Nanobody binding to a Parcubacteria acylphosphatase

The starting design is a 113-residue nanobody modelled against a helix and neighbouring strands of an acylphosphatase from the Parcubacteria group. All structures and binding outcomes here are predictions from modelled complexes, not measurements.

Target: MKTRLECVISGKVQGVFFRDFIQERAFELGLTGLVSNRHDGTVSFIAEGEKPQLEKLLVAAQAGPARAEVTNIDMQWLEPIGEFFTFSVVAGRE

Starting design: QVQLVESGGGLVQPGRSLRLSCAASGYTISGQLVAWYRQAPGKQRELVASILNPESTYYADSVKGRFTISRDNGKNTVYLQMNSLKPEDTAVYYCNVARGNYWGQGTQVTVSS

Here is the predicted structure of the unmutated complex.
């Protein structure tokens, strides 16, 4: 059964290749969605797929890439919309 | 009121074991991403291990094979079993619940001859 996970990740998470890290993990897990930097310094992502794979993405997000420091993750589990065909990085600063 | 209380730290010789506990009150940790972090003097805090469920765990490379994270949802508690302790494991260990960014006060682990 597919589901939807939305996360906002706080900490030292911009300028450390966090979005690329999330996309790579999501692709390996067969998930669709997007990840972006927010103006408040957080990283947000939306992912859809099987719940066990989404759970693995969440654990990976907490670990983050080498230079990241994750201090908070706000998450919501939602019904899938089916709006994504791939997992995209929204362009902008690292 | 949400509280995370770490316990189980202490002074031990290298090669010995300790089991840390993180007991939560005022918050149900079932289904939540819970982590152990550690901070040694003069170093940045680092993620040691985390658990969402038994099949979704993370371990830092420096502790893989030696540390095991687990939870008992009936006791609203997360554990860190630390085997084969080394002097480099010396740190204050903190429990963290990612959602809401709750932290405990920390428990000191010292591994010394």
């Amino acid at each position: 059964m597919k589901t939807r996970l939305e996360c906002v990740i706080s900490g030292k998470v911009q300028g450390v290749f966090f979005r690329d890290f999330i996309q790579e993990r999501a692709f390996e897990l067969g998930l669709t969605g997007l990840v972006s930097n927010r103006h408040d310094g957080t990283v947000s992502f939306i992912a859809e797929g099987e719940k066990p794979q989404l759970e693995k993405l969440l654990v990976a997000a907490q670990a983050g890439p080498a230079r990241a420091e994750v201090t908070n993750i706000d998450m919501q589990w939602l019904e899938p919309i089916g709006e994504f065909f791939t997992f995209s990085v929204v362009a902008g600063r690292e | 009121q949400v509280q995370l209380v770490e316990s189980g730290g202490g002074l031990v010789q290298p090669g010995r074991s300790l089991r840390l506990s993180c007991a939560a009150s005022g918050y149900t940790i079932s289904g939540q991403l819970v982590a152990w972090y550690r901070q040694a003097p003069g170093k940045q805090r680092e993620l040691v291990a985390s658990i969402l469920n038994p099949e979704s765990t993370y371990y830092a490379d420096s502790v893989k094979g030696r540390f095991t994270i687990s939870r008992d949802n009936g006791k609203n508690t997360v554990y860190l079993q630390m085997n084969s302790l080394k002097p480099e494991d010396t740190a204050v260990y903190y429990c963290n619940v990612a959602r809401g960014n709750y932290w405990g006060q920390g428990t000191q682990v010292t591994v010394s001859s």

Numbering runs sequentially along each chain, with no antibody scheme. On the helix, binder Leu33 (CDR1) meets target Gln62, and framework Leu47 meets Ala63. In CDR2, Ser50 and Asn53 hydrogen-bond to target Gln62 and Glu55 respectively, Leu52 covers Glu55, Leu58 and Val59, and Tyr58 rests on Ala63. Along the strands, CDR3 Arg99 engages target Met75, and Asn101 engages Thr71 and Asn72. All changes are to the binder.

Round 1. L52I/A98T changes Leu52, which lies over target Glu55, Leu58 and Val59, and CDR3 Ala98, which grazes Gln62, Asn72 and Ile73. The mutant is predicted to bind more avidly than the start and becomes the working design. Ile52 keeps Glu55 and Val59, while Thr98 hydrogen-bonds to Gln62 and touches Ile73. Either could explain the gain.

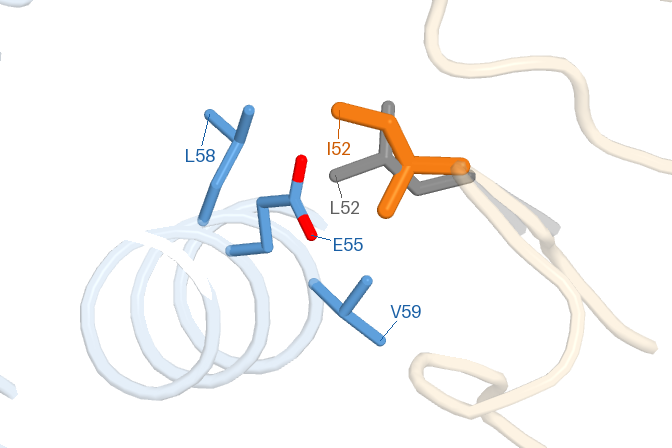
L52I beside target Glu55, Leu58 and Val59, with the old side chain gray, the new one orange and target residues blue. Each close-up shows one of several predicted models, with close polar atoms joined by dashes; the description keeps to bonds found in a majority of the models.

Round 2. Y58W enlarges the ring resting on target Ala63. Predicted binding resembles that of the working design, which stays. Trp58 also reaches Val59, to no evident benefit.

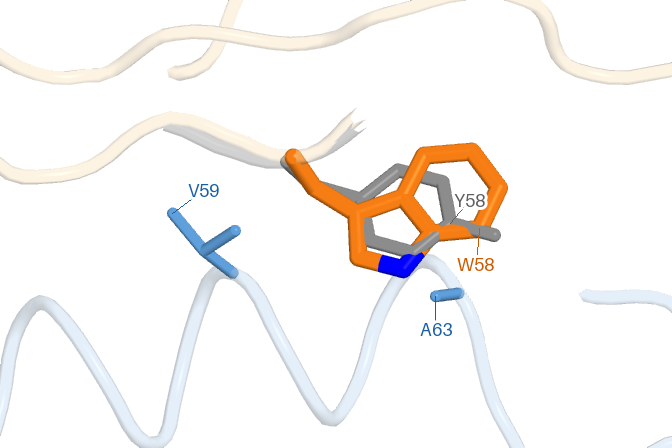
Y58W with target Val59 and Ala63.

Round 3. S56Q lengthens a CDR2 serine lying against target Glu55. This is a large setback for predicted binding. The nanobody no longer has a reliable placement, suggesting little room for a long side chain here.

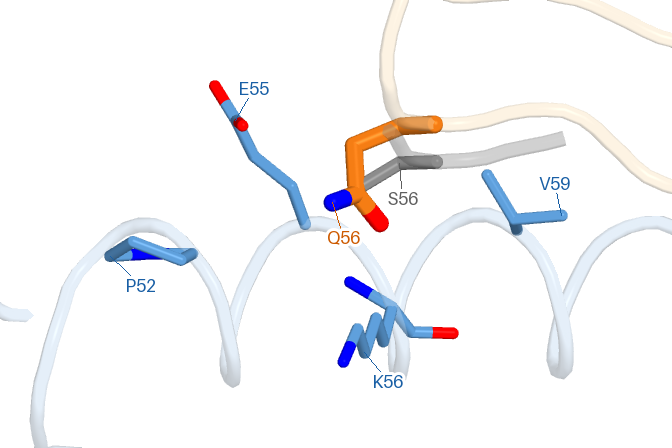
S56Q with target Pro52, Glu55, Lys56 and Val59.

Round 4. Y58W/T98A replaces the tyrosine on target Ala63 and the threonine contacting Gln62 and Ile73. Predicted binding improves, and both changes are kept. Trp58 rests on Ala63, while Ala98 only skims the target. Since Y58W alone was neutral, the gain probably comes from Ala98 or the pairing, and the threonine's hydrogen bond appears dispensable.

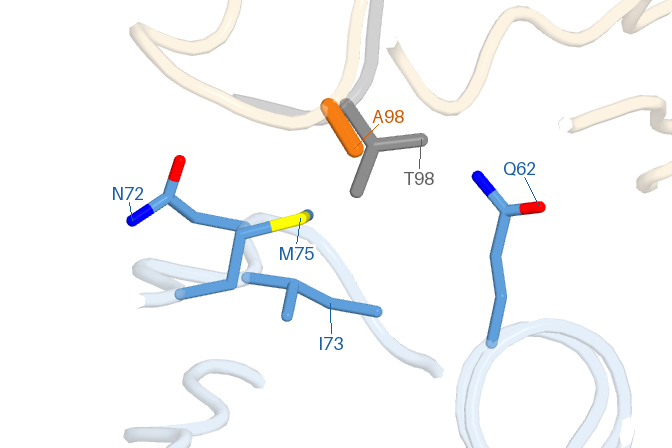
T98A with target Gln62, Asn72, Ile73 and Met75.

Round 5. L33G/W58F shrinks the leucine against target Leu58 and Gln62 and the tryptophan on Ala63. The mutant should bind far less avidly than the working design. Its position becomes uncertain. Both changes remove nonpolar surface, and either may be responsible.

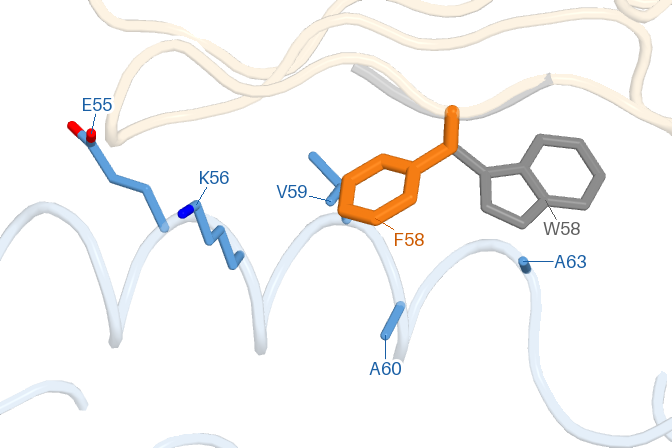
W58F overlaid on the earlier pose, near target Lys56, Val59 and Ala63.

Round 6. R99K swaps the arginine lying along target Met75. The variant surpasses the working design in predicted binding and replaces it. Lys99 keeps both the contact and the positive charge. Its slimmer tip may fit better beside methionine, though the contacts show no difference.

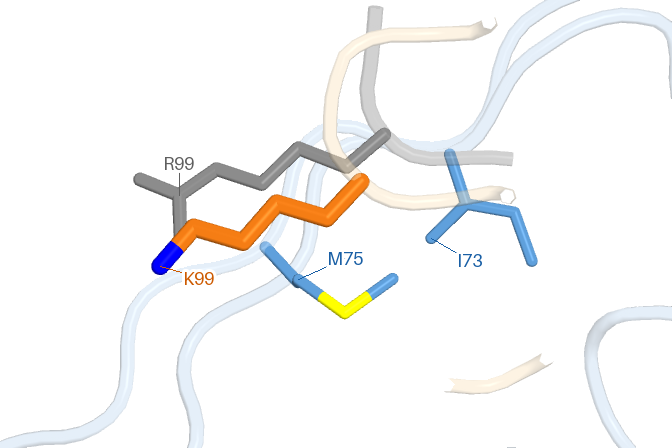
R99K with target Ile73 and Met75.

Round 7. S56Y/N101H changes Ser56, which brushes target Pro52, Glu55, Lys56 and Val59, and Asn101, which hydrogen-bonds to Asn72. The pair is a major setback for computed binding. No dependable complex emerges. Bulk at 56 is suspect after round 3, but histidine may also disturb the Asn72 contact.

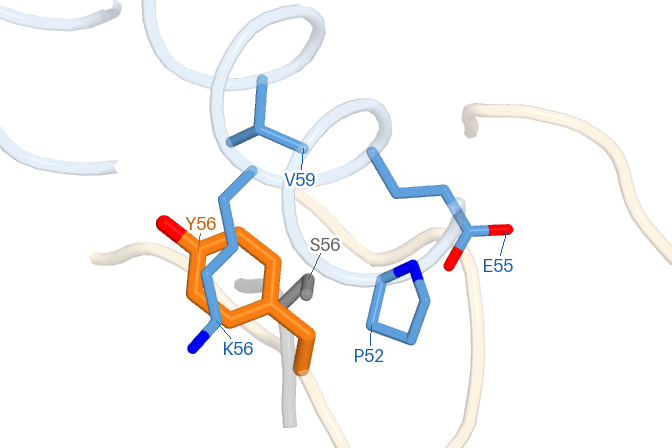
S56Y with target Pro52, Glu55, Lys56 and Val59.

Round 8. A35Y/E55S changes CDR1 Ala35, just within reach of target Gln62, and the binder's own Glu55, which grazes target Lys56. Predicted binding suffers badly. The docking is unsettled, possibly because tyrosine crowds the interface or because a favorable charge near Lys56 is gone.

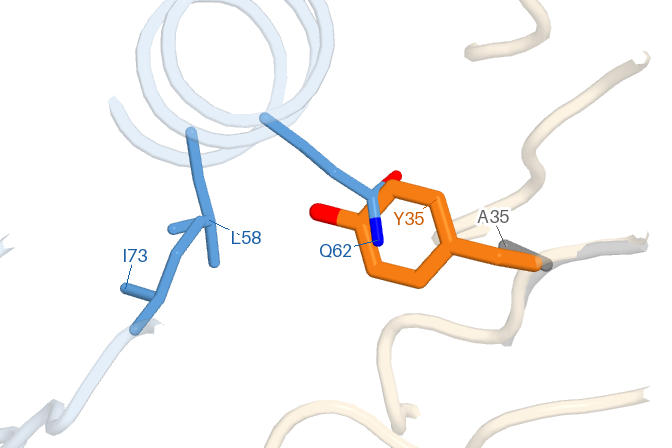
A35Y overlaid on the earlier pose, near target Leu58, Gln62 and Ile73.

Round 9. A98P replaces the alanine skimming target Gln62, Asn72, Ile73 and Met75. The mutant is expected to bind much less avidly than the working design. Pro98 sits against Gln62 and Ile73, binder Ser56 gains Glu55 and the Gly100 backbone bonds to Asn72, but Leu33 loses target Leu58. Proline's rigid backbone may shift the fit unfavorably.

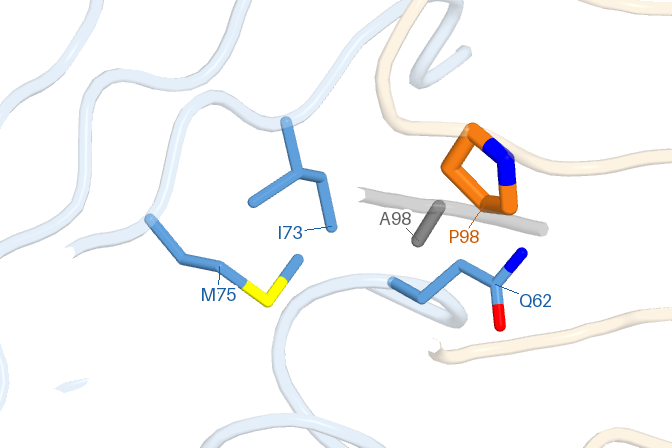
A98P with target Gln62, Ile73 and Met75.

Round 10. L33M/S56R lengthens the leucine on target Leu58 and Gln62 and the serine at the helix's near end, by Glu55 and Lys56. Predicted binding trails far behind the working design's. No clear binding mode remains. Arginine adds bulk and positive charge near Lys56, though methionine may share the blame.

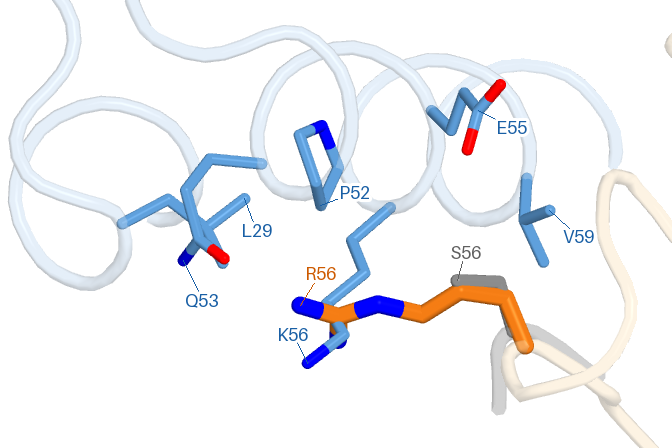
S56R overlaid on the earlier pose, near target Pro52, Glu55, Lys56 and Val59.

Round 11. Q32E/I52L changes CDR1 Gln32, which has no lasting target contact, and Ile52, which covers target Glu55 and Val59. This is a severe setback for modelled binding. Glu32 also makes no steady contact, Leu52 retains only Glu55, and Lys99 leaves Met75. Poorer nonpolar packing is a plausible cause, but the added charge could matter too.

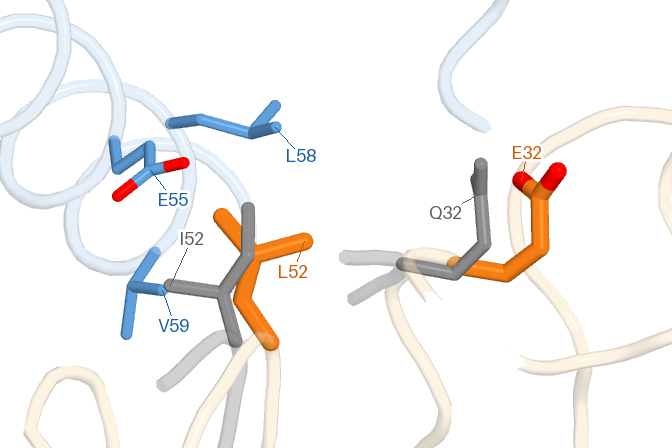
I52L/Q32E, with target Glu55, Leu58 and Val59.

Round 12. S56A/T57S trims Ser56, loosely touching target Pro52, Glu55, Lys56 and Val59, and Thr57, which grazes Val59. Predicted binding improves, and both changes are carried forward. Ala56 nestles against Glu55 and Lys56, Ser57 still grazes Val59, and Ile52 gains target Leu58. Smaller side chains may let CDR2 settle closer, though their separate effects are unknown.

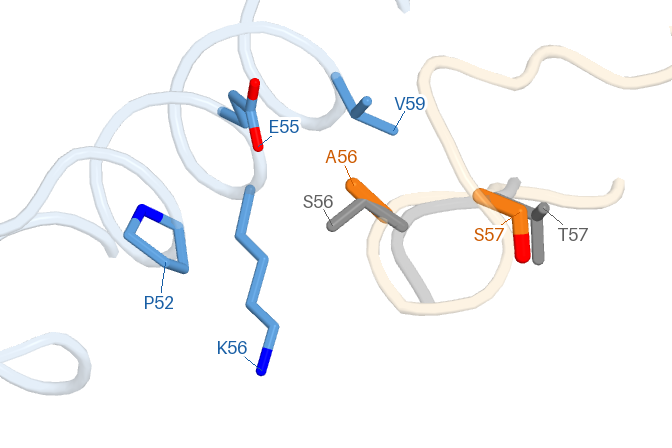
S56A/T57S with target Pro52, Glu55, Lys56 and Val59.

Round 13. L33T alters the leucine against target Leu58 and Gln62. The mutant should bind far less avidly than the working design. It cannot be placed with confidence. Shorter and more polar, threonine probably fails to supply leucine's nonpolar packing.

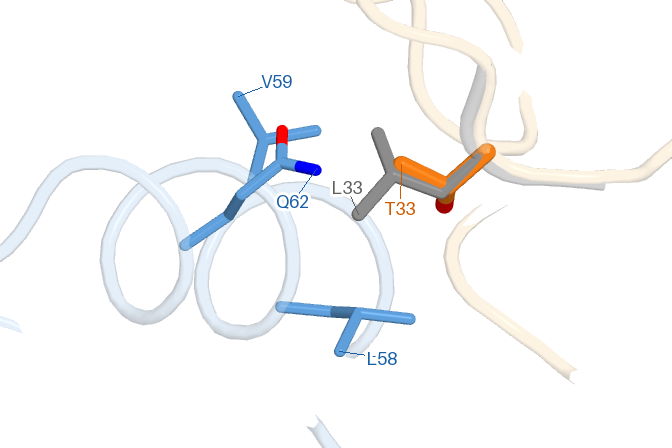
L33T overlaid on the earlier pose, near target Leu58, Val59 and Gln62.

Round 14. I52L/A56S reverts the isoleucine over target Glu55, Leu58 and Val59 and the alanine against Glu55 and Lys56. Computed binding falls well short of the working design's. Leu52 misses Val59 and Ser56 touches only lightly, although the Asn101 backbone gains a bond to Asn72. Together with round 11, this suggests isoleucine's branching suits the helix better, though neither round isolates it.

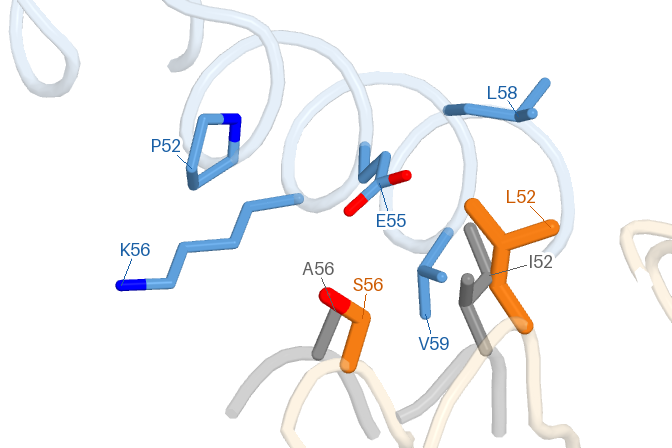
I52L/A56S with target Glu55, Lys56, Leu58 and Val59.

Round 15. A35S/S50M changes two neighbours of target Gln62: Ala35 grazes it and Ser50 hydrogen-bonds to it. The pair is a large setback for predicted binding. The complex is left poorly defined. Methionine adds bulk and lacks serine's hydroxyl, a likely cause, but Ser35 is not ruled out.

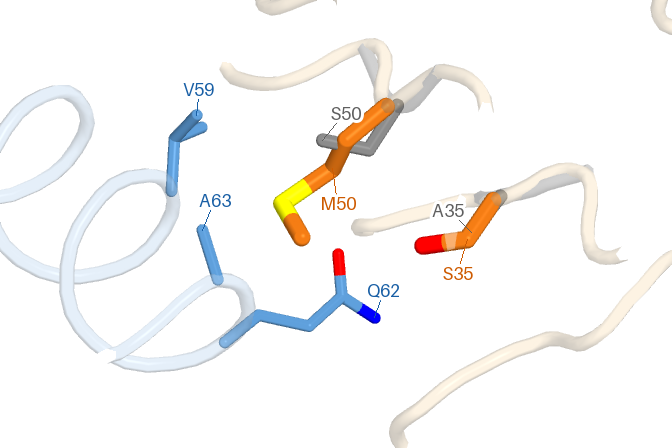
S50M/A35S overlaid on the earlier pose, near target Val59, Gln62 and Ala63.

Round 16. K99R restores arginine where lysine lies on target Met75. Predicted binding suffers. Arg99 only brushes Met75, while Ile52 loses its packing with target Leu58 and Asn101 its packing with Asn72. As in round 6, lysine appears the better fit.

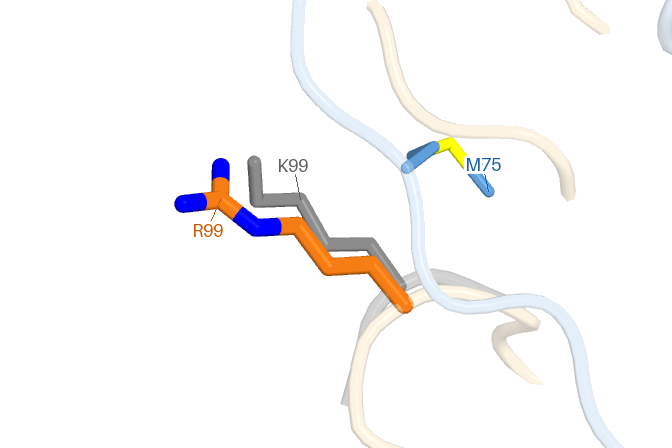
K99R with target Met75.

Round 17. L33T/A35L changes the leucine on target Leu58 and Gln62 and the alanine near Gln62. The mutant is expected to bind much less avidly than the working design. It finds no convincing orientation. L33T alone did the same, so leucine at 35 evidently cannot compensate.

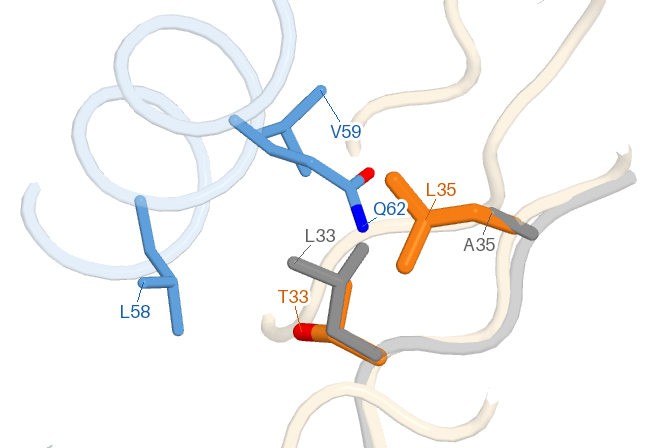
L33T/A35L overlaid on the earlier pose, near target Leu58, Val59 and Gln62.

Round 18. S50Y/W58L replaces the serine bonded to target Gln62 and the tryptophan over Val59 and Ala63. Predicted binding lags far behind the working design's. The placement is unreliable. Tyrosine may overfill the space by Gln62, and leucine may cover too little of the helix.

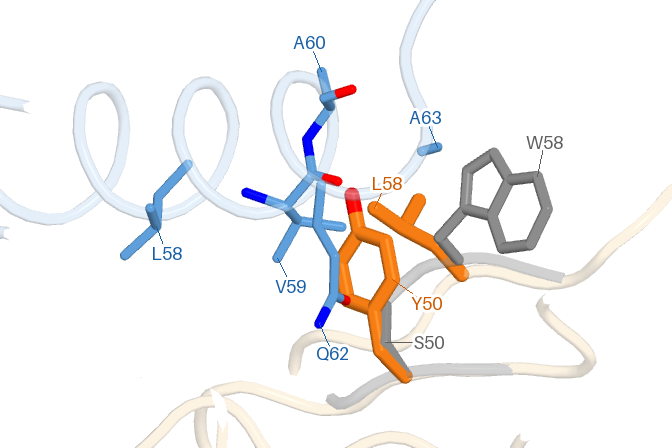
S50Y/W58L overlaid on the earlier pose, near target Val59, Gln62 and Ala63.

The best design overall comes from round 12 and carries L52I/S56A/T57S/Y58W/R99K. It is predicted to bind far better than the start, with a confidently modelled interface.

Final design: QVQLVESGGGLVQPGRSLRLSCAASGYTISGQLVAWYRQAPGKQRELVASIINPEASWYADSVKGRFTISRDNGKNTVYLQMNSLKPEDTAVYYCNVAKGNYWGQGTQVTVSS

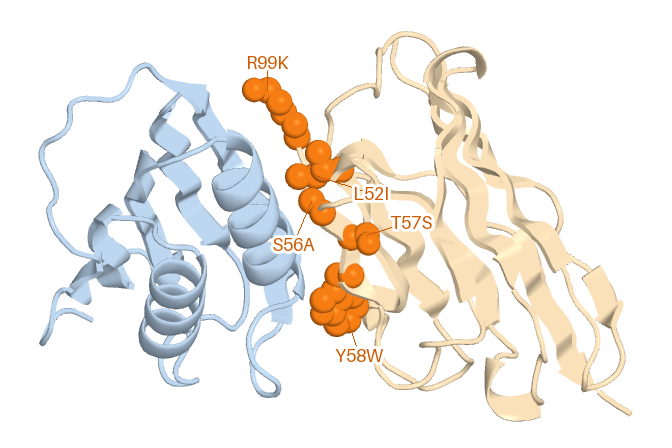
The final complex, with the target pale blue, the binder pale orange and side chains that differ from the start as orange spheres.

On this target, the predictions favor close nonpolar packing along the helix. Binder Leu33 and Ile52 cover target Leu58, with Ile52 also reaching Val59, while Leu47 and a large aromatic at 58 cover Ala63. Small polar Ser50 and Asn53 supply hydrogen bonds to target Gln62 and Glu55. Binder position 56 should stay small, with alanine favored alongside Ser57. Along the strands, the predictions favor Ala98, lysine over arginine at 99 against target Met75, and Asn101 beside Asn72.

The clearest things to avoid are glutamine at binder position 56, threonine at 33 and proline at 98, each sharply lowering predicted binding on its own. Larger residues at 35, 50 or 56 and smaller ones at 58 also fare badly, though that evidence comes mostly from paired changes.